The binder covers a patch where β-strands meet a helix and nearby loops on its target, a GIY-YIG catalytic domain-containing protein from Oxalobacteraceae. The strands offer a mix of small hydrophobic and charged side chains, and the helix adds an arginine and a histidine.

Target sequence: MKQANSRKAELKAAYKLSPPPAGVVVIRHIGSGRALIEASRNPEGLLNRHRFQLGFGQHRYAALQADWRRDGAAAFDCAVVETLEPSSDPAVDAEAELAALLARHLQGCARGAANSYL

The binder is a nanobody of 119 residues. Its starting sequence is: QVKLEESGGGLVQAGRSLRLSCAASEHLSSFYYMGWFRQAPGKERESVAVISTRSGSTSYADSVKGRFTISRDNAKKTLYLQMNSLKPEDTAVYYCAAEYSYSYGWNSWGQGTQVTVSS

Structure prediction before any mutation:
């Protein structure tokens, strides 16, 4: 009991001191290769929101919702595909780095392209 | 550029099995996805089976579900397609394909291997 409670407190404290890194997420329809690509400072939270919205049937991207309804969740790869390394350099703009990381992924999956849900 | 080389095709009787191999010139971790596609005469090329190299998640065309299995051996840099319970409708040229990170498109293809399933 004491050891389990102390471990929970240690894990919570470690999370507060070292939050998960920002990153890029993908929701990829495996069979077609069509993807939704987004950046977030909380990429796991963003993925959870997407899964909830798709499961509930109210996702804002209609084509993604339609493919999800037709083929089910198992037909999709939902993952954090790349994260930013934390930097202690005050000259580093984390928001700009995240935007640049997203832009690199979007070069291969541009808004409006056939392989994109955007 | 990666080279992808398919092997294992041939003539086989319906109901039998065949295993295709695709040897890659790079470690498979260079790709987001690998897959098998096929093209029958007079038809468009279609996806048969795809595997995510990150998660191991797979997707199959409805026409092959339960009969075909995609797999890989990272140490051998090889992708496999096990084809069981073959039907004449499976007759096609089978292509191995790979997708590099950041491309989000099938940008590397093998030459293809013929599979012919006789009645």
């Amino acid at each position: 009991m004491k050891q389990a409670n102390s471990r929970k407190a240690e894990l919570k404290a470690a999370y507060k001191l070292s939050p998960p890194p920002a990153g890029v997420v993908v929701i990829r329809h495996i069979g077609s290769g069509r993807a939704l690509i987004e950046a977030s400072r909380n990429p796991e939270g963003l993925l959870n929101r997407h899964r909830f919205q798709l499961g509930f049937g109210q996702h804002r991207y209609a084509a993604l919702q339609a493919d999800w309804r037709r083929d089910g969740a198992a037909a999709f790869d939902c993952a954090v595909v790349e994260t930013l390394e934390p930097s202690s350099d005050p000259a580093v703009d984390a928001e700009a780095e995240l935007a640049a990381l997203l832009a690199r992924h979007l070069q291969g999956c541009a808004r409006g392209a056939a392989n994109s849900y955007l | 550029q990666v080279k992808l080389e398919e092997s294992g095709g041939g003539l086989v009787q319906a109901g039998r099995s065949l295993r295709l191999s695709c040897a890659a010139s790079e470690h498979l971790s260079s790709f987001y996805y690998m897959g098998w596609f096929r093209q029958a005469p007079g038809k468009e090329r279609e996806s048969v089976a795809v595997i995510s190299t990150r998660s191991g998640s797979t997707s199959y065309a409805d026409s092959v579900k339960g009969r075909f299995t995609i797999s890989r051996d990272n140490a051998k840099k090889t992708l496999y397609l096990q084809m069981n319970s073959l039907k004449p409708e499976d007759t096609a040229v089978y292509y191995c394909a790979a997708e590099y990170s950041y491309s989000y498109g099938w940008n590397s293809w093998g030459q293809g291997t013929q599979v012919t399933v006789s009645s």

Residues are numbered sequentially along each chain, not by an antibody scheme. Each step makes a mutation in the template, the best design so far. All structures, and all verdicts on whether binding rises, falls or holds, are computed rather than measured.

## Step 1: Position 103

The mutation p.Ser103Pro alters a CDR3 serine that only grazes the target's Gly108 and Asn115. Afterward, the binder is predicted to hold the target far more loosely than the template does, and no reliable binding pose emerges. Proline restricts the backbone and removes its amide hydrogen, so it may distort the loop between the binder's Tyr102 and Tyr104, both of which lie against the target.

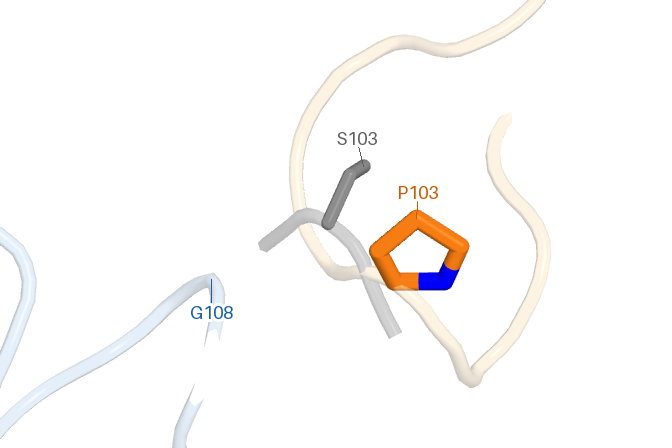
The site of p.Ser103Pro near target Gly108, with the old side chain in gray, the new one in orange and target residues in blue. Here and below, any dashes link polar atoms that lie close in one sampled model; only those that persist from model to model count as bonds in the text.

## Step 2: Position 32

In CDR1, p.Tyr32Lys replaces a ring that lightly touches the target's Val81 and His105. This variant is predicted to bind far worse, and its position on the target is uncertain. Such light contacts hardly explain so large a loss. The ring may support the binder's loops, or a positive charge may be unwelcome beside the target's Arg28.

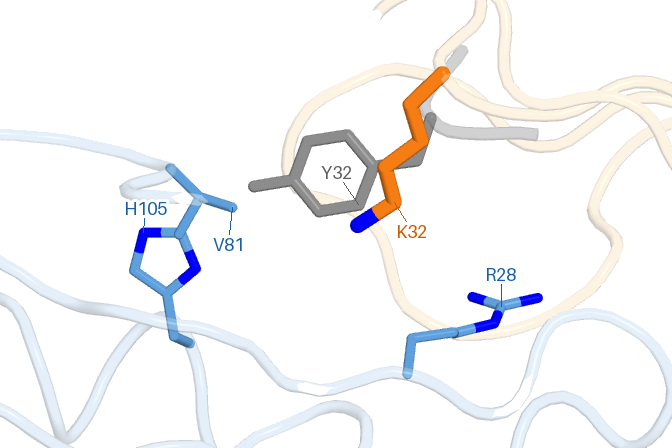
The site of p.Tyr32Lys, with target Arg28, Val81 and His105.

## Step 3: Position 33

Next, p.Tyr33Gly removes a CDR1 side chain that rests against the target's Arg28 and hydrogen-bonds to its Asp77. It yields a binder expected to grip far less firmly than the template, with no dependable pose. Glycine can replace neither the ring nor the hydroxyl, and probably leaves a gap over these strand residues.

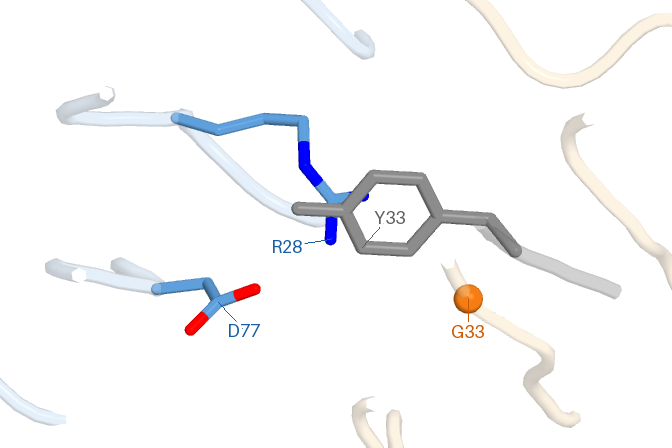
The site of p.Tyr33Gly, with target Arg28 and Asp77.

## Step 4: Position 102

The mutation p.Tyr102Glu changes a CDR3 tyrosine that hydrogen-bonds to the target's Glu82 and lies against that residue, Arg104 and His105. The variant's computed binding is far weaker than the template's, and it finds no convincing placement. Glutamate might seem a partner for Arg104, but it gives up the ring and would put a negative charge beside Glu82, both likely penalties.

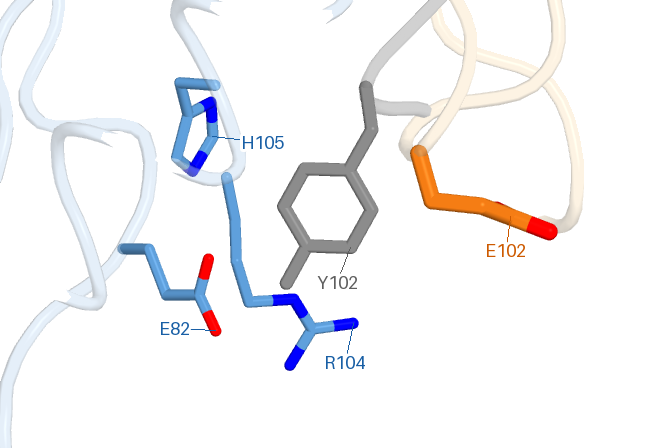
The mutation p.Tyr102Glu overlaid on the template's pose, with target Glu82, Arg104 and His105.

## Step 5: Position 104

Also in CDR3, p.Tyr104Met replaces a ring nestled among the target's Val26, Ile37, His105, Gly108 and Cys109. This tyrosine hydrogen-bonds to His105 and, through its backbone, to Asn115. Following the mutation, the target is predicted to be bound far worse, with no trustworthy pose. Methionine is hydrophobic but lacks a flat ring and a hydroxyl, which suggests that hydrophobicity alone does not satisfy this pocket.

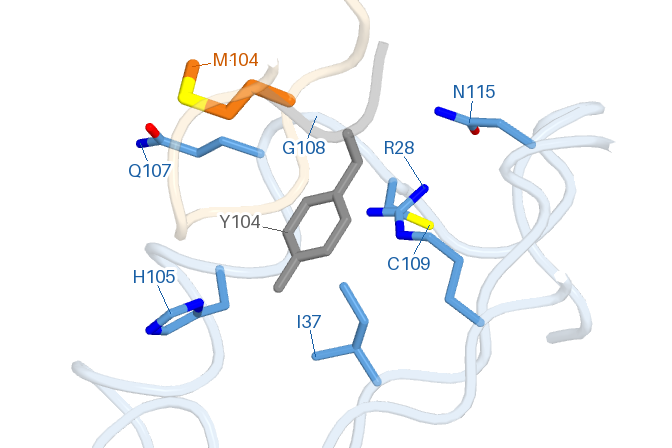
The site of p.Tyr104Met, with target residues including Ile37, His105, Gly108 and Cys109.

## Step 6: Position 104

The mutation p.Tyr104Lys puts a long, positively charged side chain where the ring meets the target's Ile37, His105 and Cys109. Predicted affinity comes out far behind the template's, and the complex cannot be modelled with confidence. Lysine presumably fails to reproduce the ring's fit, and its charge would be costly to bury among largely nonpolar neighbors.

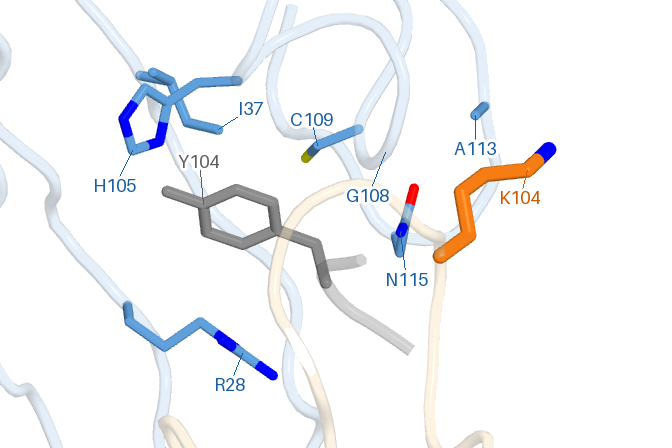
The mutation p.Tyr104Lys overlaid on the template's pose, with target residues including Ile37, His105 and Cys109.

## Step 7: Position 104

With p.Tyr104Asp, a short acid replaces the same tyrosine and its hydrogen bond to the target's His105. The binder is predicted to hold on far more loosely than the template, without a settled pose. Aspartate can accept a hydrogen bond from histidine in principle, but here it would probably leave most of the pocket empty while burying a charge.

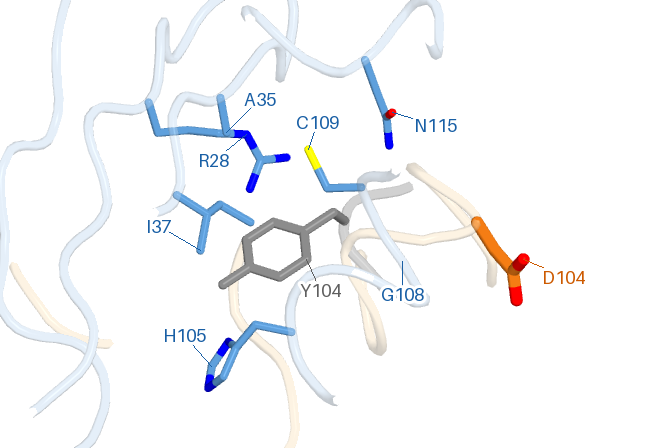
The mutation p.Tyr104Asp overlaid on the template's pose, with target residues including Ile37, His105 and Asn115.

## Step 8: Position 54

In CDR2, p.Arg54Tyr replaces an arginine that just brushes the target's Val81. The variant is predicted to bind better and becomes the template.

Tyr54 lies against the target's Ala79 and Val81 and hydrogen-bonds to Asp77. A ring with a polar tip plausibly suits this strand, where small hydrophobic residues adjoin an acid. Elsewhere on the binder, Tyr32 settles against His105, while Ser59 and Trp106 gain hydrogen bonds to the target backbone at Ala74 and Ile30, respectively. Ser52 loses its bond to Asp77, and Ser59 its packing with Ile30.

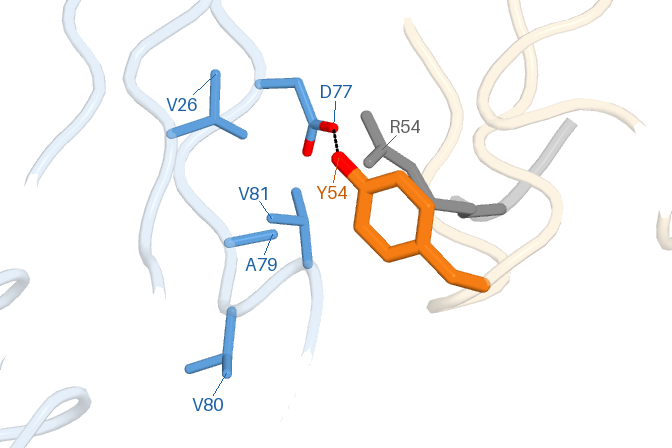
The site of p.Arg54Tyr, with target residues including Asp77, Ala79 and Val81.

## Step 9: Position 104

The mutation p.Tyr104Met is now made in the template carrying Tyr54. Here Tyr104 contacts the target's Ile37, His105, Gly108 and Cys109 and keeps its hydrogen bonds to His105 and Asn115. The resulting binder is expected to grip far less firmly, and its pose is unresolved. The added CDR2 contacts apparently cannot compensate for losing this ring.

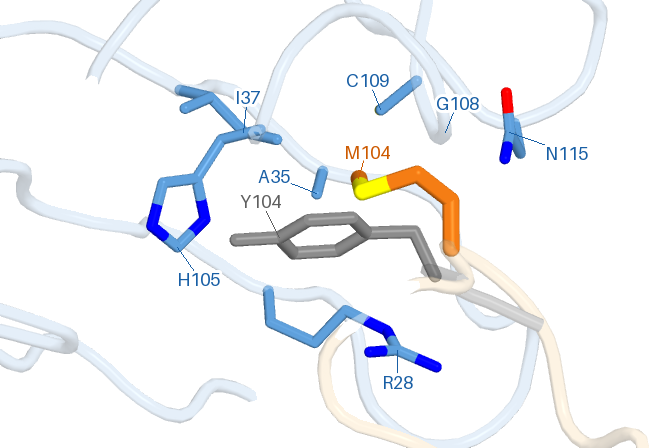
The mutation p.Tyr104Met overlaid on the template's pose, with target residues including Ile37, His105 and Cys109.

## Step 10: Position 102

The mutation p.Tyr102Phe removes only the hydroxyl from a tyrosine that bonds to the target's Glu82 and rests on Arg104 and His105. Modelled binding is weaker than the template's.

Phe102 still fits against the target's Glu82, Arg104 and His105 and also reaches Leu101, but it cannot donate a hydrogen bond. The binder's Tyr54 and Trp106 lose their bonds to Asp77 and Ile30, although Ser52 and Ser59 recover their original contacts. The extra packing seems not to repay the lost polar interactions.

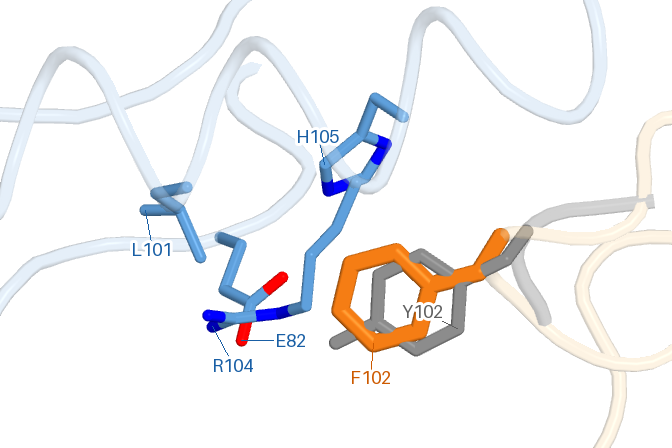
The site of p.Tyr102Phe, with target Glu82, Leu101, Arg104 and His105.

## Step 11: Position 102

With p.Tyr102Gln, a neutral amide replaces the ring that bridges the target's Glu82, Arg104 and His105. The target is predicted to be bound worse than by the template.

Gln102 keeps a hydrogen bond to Glu82 and contact with His105, but no longer leans on Arg104. The binder's Tyr32 loses its packing with His105, and Tyr54 its contacts with Asp77 and Ala79, while Ser52 and Ser55 bond to Asp77. Taken with phenylalanine, this suggests that the position needs both a broad ring and a hydrogen-bond donor.

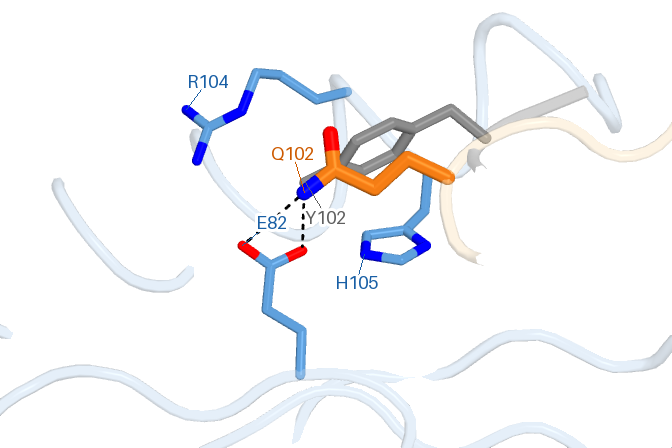
The site of p.Tyr102Gln, with target Glu82, Arg104 and His105.

## Step 12: Position 104

The mutation p.Tyr104Thr puts a small, hydroxyl-bearing residue in place of the tyrosine lodged between the target's Ile37 and His105. Computed affinity falls far behind the template's, and no credible pose is found. Threonine holds its hydroxyl close to the backbone, so it probably can neither fill the pocket nor match the tyrosine's reach.

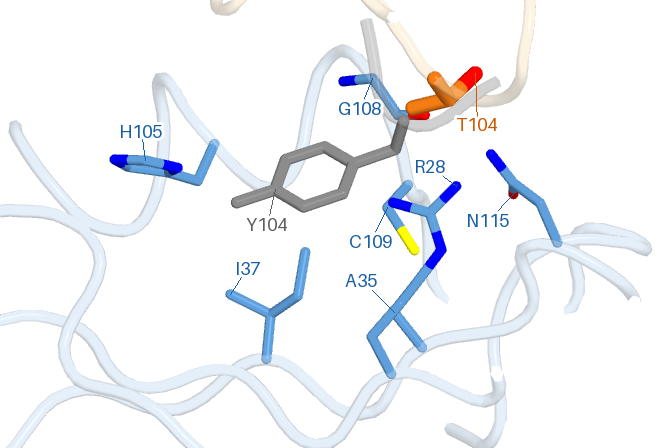
The mutation p.Tyr104Thr overlaid on the template's pose, with target residues including Ile37, His105 and Cys109.

## Step 13: Position 102

The mutation p.Tyr102Trp enlarges the ring that meets the target's Glu82, Arg104 and His105. The binder is predicted to hold on about as tightly as the template, which is retained.

The pose shifts, and Trp102 lies against the target's Val26, Val81 and His105, hydrogen-bonding to the backbone of Val81. The binder's Ser52 and Ser55 take over from Tyr54 at Asp77, and Tyr32 loses its packing with His105. Tryptophan also combines a ring with a donor, which may explain why it breaks even with different partners.

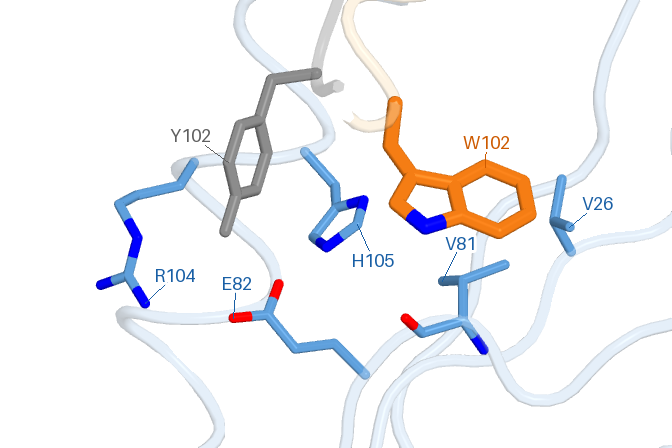
The site of p.Tyr102Trp, with target Val26, Val81, Glu82, Arg104 and His105.

## Step 14: Position 33

Back in CDR1, p.Tyr33Asp replaces the tyrosine that covers the target's Arg28 and Asp77 and hydrogen-bonds to the latter. This variant is predicted to bind far worse and has no well-defined pose. Like glycine, aspartate lacks the ring, and any attraction to Arg28 is probably offset by repulsion from Asp77.

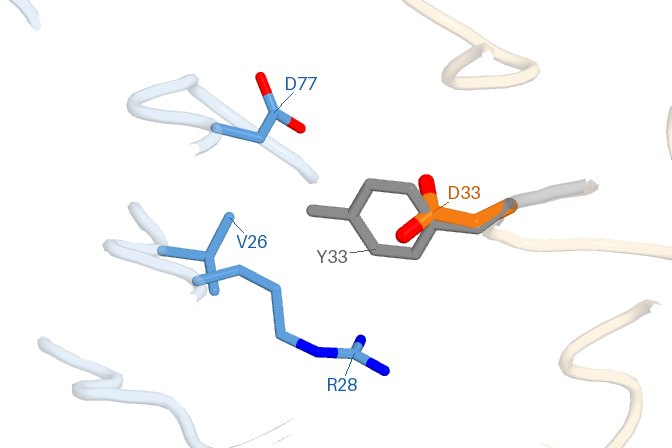
The mutation p.Tyr33Asp overlaid on the template's pose, with target Val26, Arg28 and Asp77.

## Step 15: Position 102

The mutation p.Tyr102Lys brings a positive charge to the position that bonds with the target's Glu82 and lies along Arg104 and His105. It yields a binder expected to grip far less firmly, with no reliable placement. Lysine could pair with Glu82, but it lacks the ring and would sit near Arg104. With glutamate also faring badly, this mixed-charge site seems to prefer a neutral side chain.

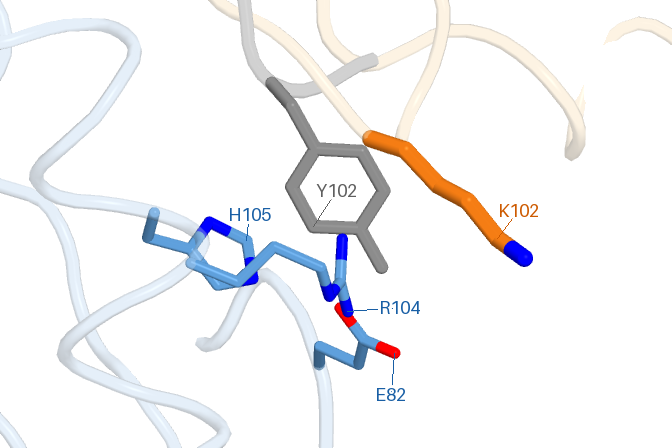
The site of p.Tyr102Lys, with target Glu82, Arg104 and His105.

## Step 16: Position 52

In CDR2, p.Ser52His enlarges a residue that now makes only glancing contact with the target's Asp77. Predicted binding is weaker than the template's.

His52 engages Asp77 no more closely. The binder's Trp106 gains a hydrogen bond to the backbone of target Gly31, but Tyr54 loses its hold on Asp77, Ala79 and Val81. The bulkier histidine probably displaces this nearby tyrosine.

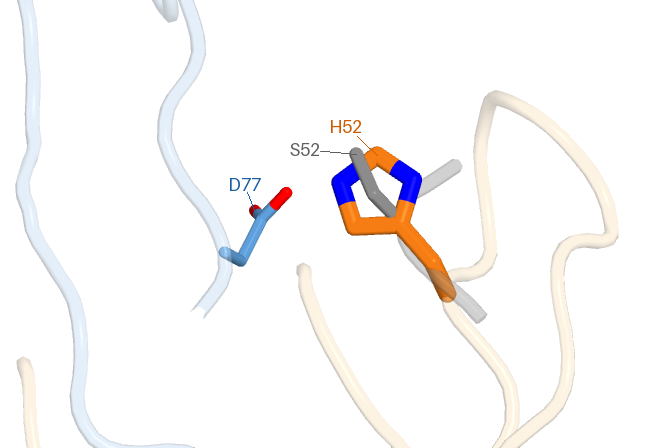
The site of p.Ser52His, with target Asp77.

## Step 17: Position 101

The mutation p.Ser101Lys changes a CDR3 serine that has no persistent contact with the target. The target is predicted to be bound better, and the variant becomes the template.

Lys101 makes no lasting contact either. The binder's Trp106 gains a hydrogen bond to the backbone of target Gly31, while Ser59 loses its bond to Ala74 and Tyr104 its packing with Gly108. These changes do not clearly explain the gain. Longer-range attraction to the target's Glu82 is possible, but no steady salt bridge appears.

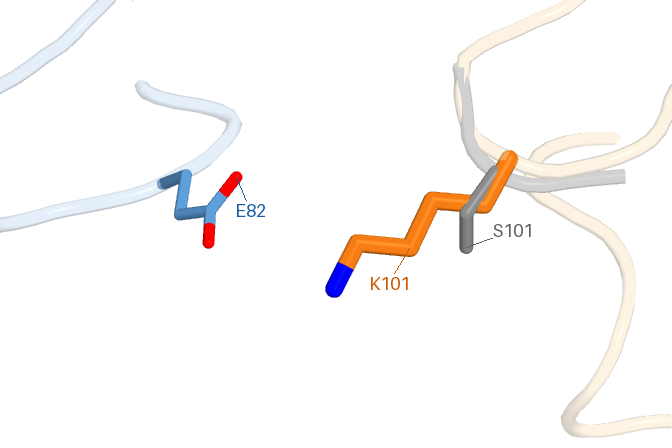
The site of p.Ser101Lys, with target Glu82.

## Step 18: Position 55

The mutation p.Ser55Ala removes a CDR2 hydroxyl that bonded to the target's Asp77 in the starting design but has no steady partner in the template. Predicted affinity comes out ahead, and the mutation is kept.

Ala55 also stays clear of the target. The binder's Tyr32 gains packing with Val81, and Trp106 gives up its bond to Gly31. Alanine may subtly favor the loop shape that presents Tyr54, but the contacts leave the cause open.

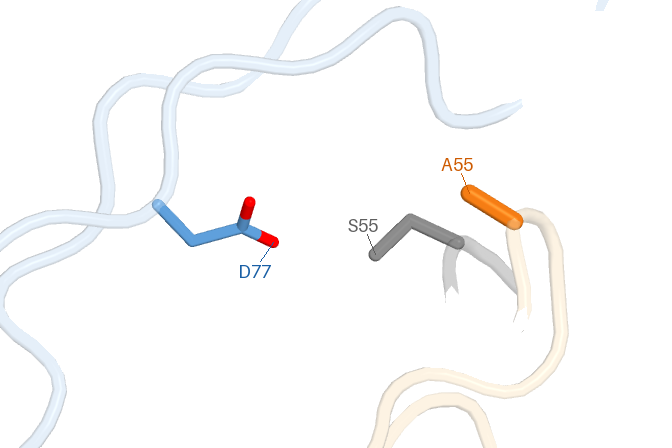
The site of p.Ser55Ala, with target Asp77.

## What the target asks of a binder

The best design overall is p.Arg54Tyr+p.Ser55Ala+p.Ser101Lys. It is predicted to bind far better than the starting design, and its interface is modelled with confidence.

Final sequence: QVKLEESGGGLVQAGRSLRLSCAASEHLSSFYYMGWFRQAPGKERESVAVISTYAGSTSYADSVKGRFTISRDNAKKTLYLQMNSLKPEDTAVYYCAAEYKYSYGWNSWGQGTQVTVSS

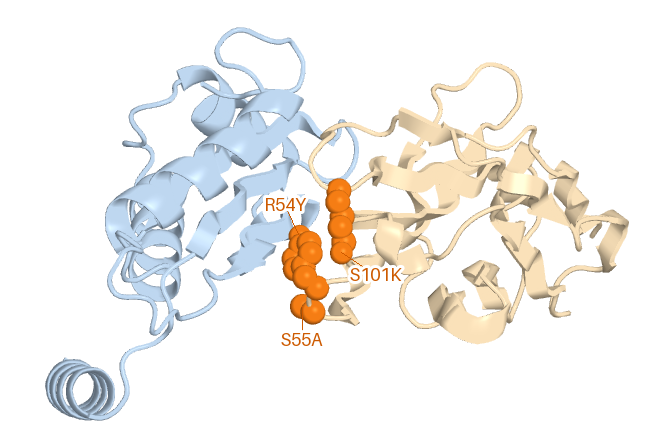
The final complex, with the target in pale blue, the binder in pale orange and side chains that differ from the start as orange spheres.

The predictions favor an interface carried by neutral aromatic side chains that can also form hydrogen bonds. The binder's Tyr104 fills the pocket formed by target Ile37, His105 and Cys109, with its backbone bonded to Gly108 and Asn115. Tyr33 spans Arg28 and Asp77, Tyr54 covers Ala79 and Val81 while bonding to Asp77, and Tyr32 meets Val81, Glu82 and His105. Position 102 does best with a ring and a donor together, either tyrosine or, in a shifted pose, tryptophan.

Around these, the binder's Glu99 forms a salt bridge with target Arg28, Val50 touches Ile30, and Trp106 lies against Arg28 and bonds to the backbone of Ile30, though none of them was varied. Alanine at 55 and lysine at 101 are favored, apparently for indirect reasons.

The predictions argue against histidine's extra bulk at 52, proline at 103, and trading the tyrosines at 32, 33, 102 or 104 for smaller or more flexible residues. Charged replacements for those rings consistently fare badly, even where the target offers an opposite charge nearby.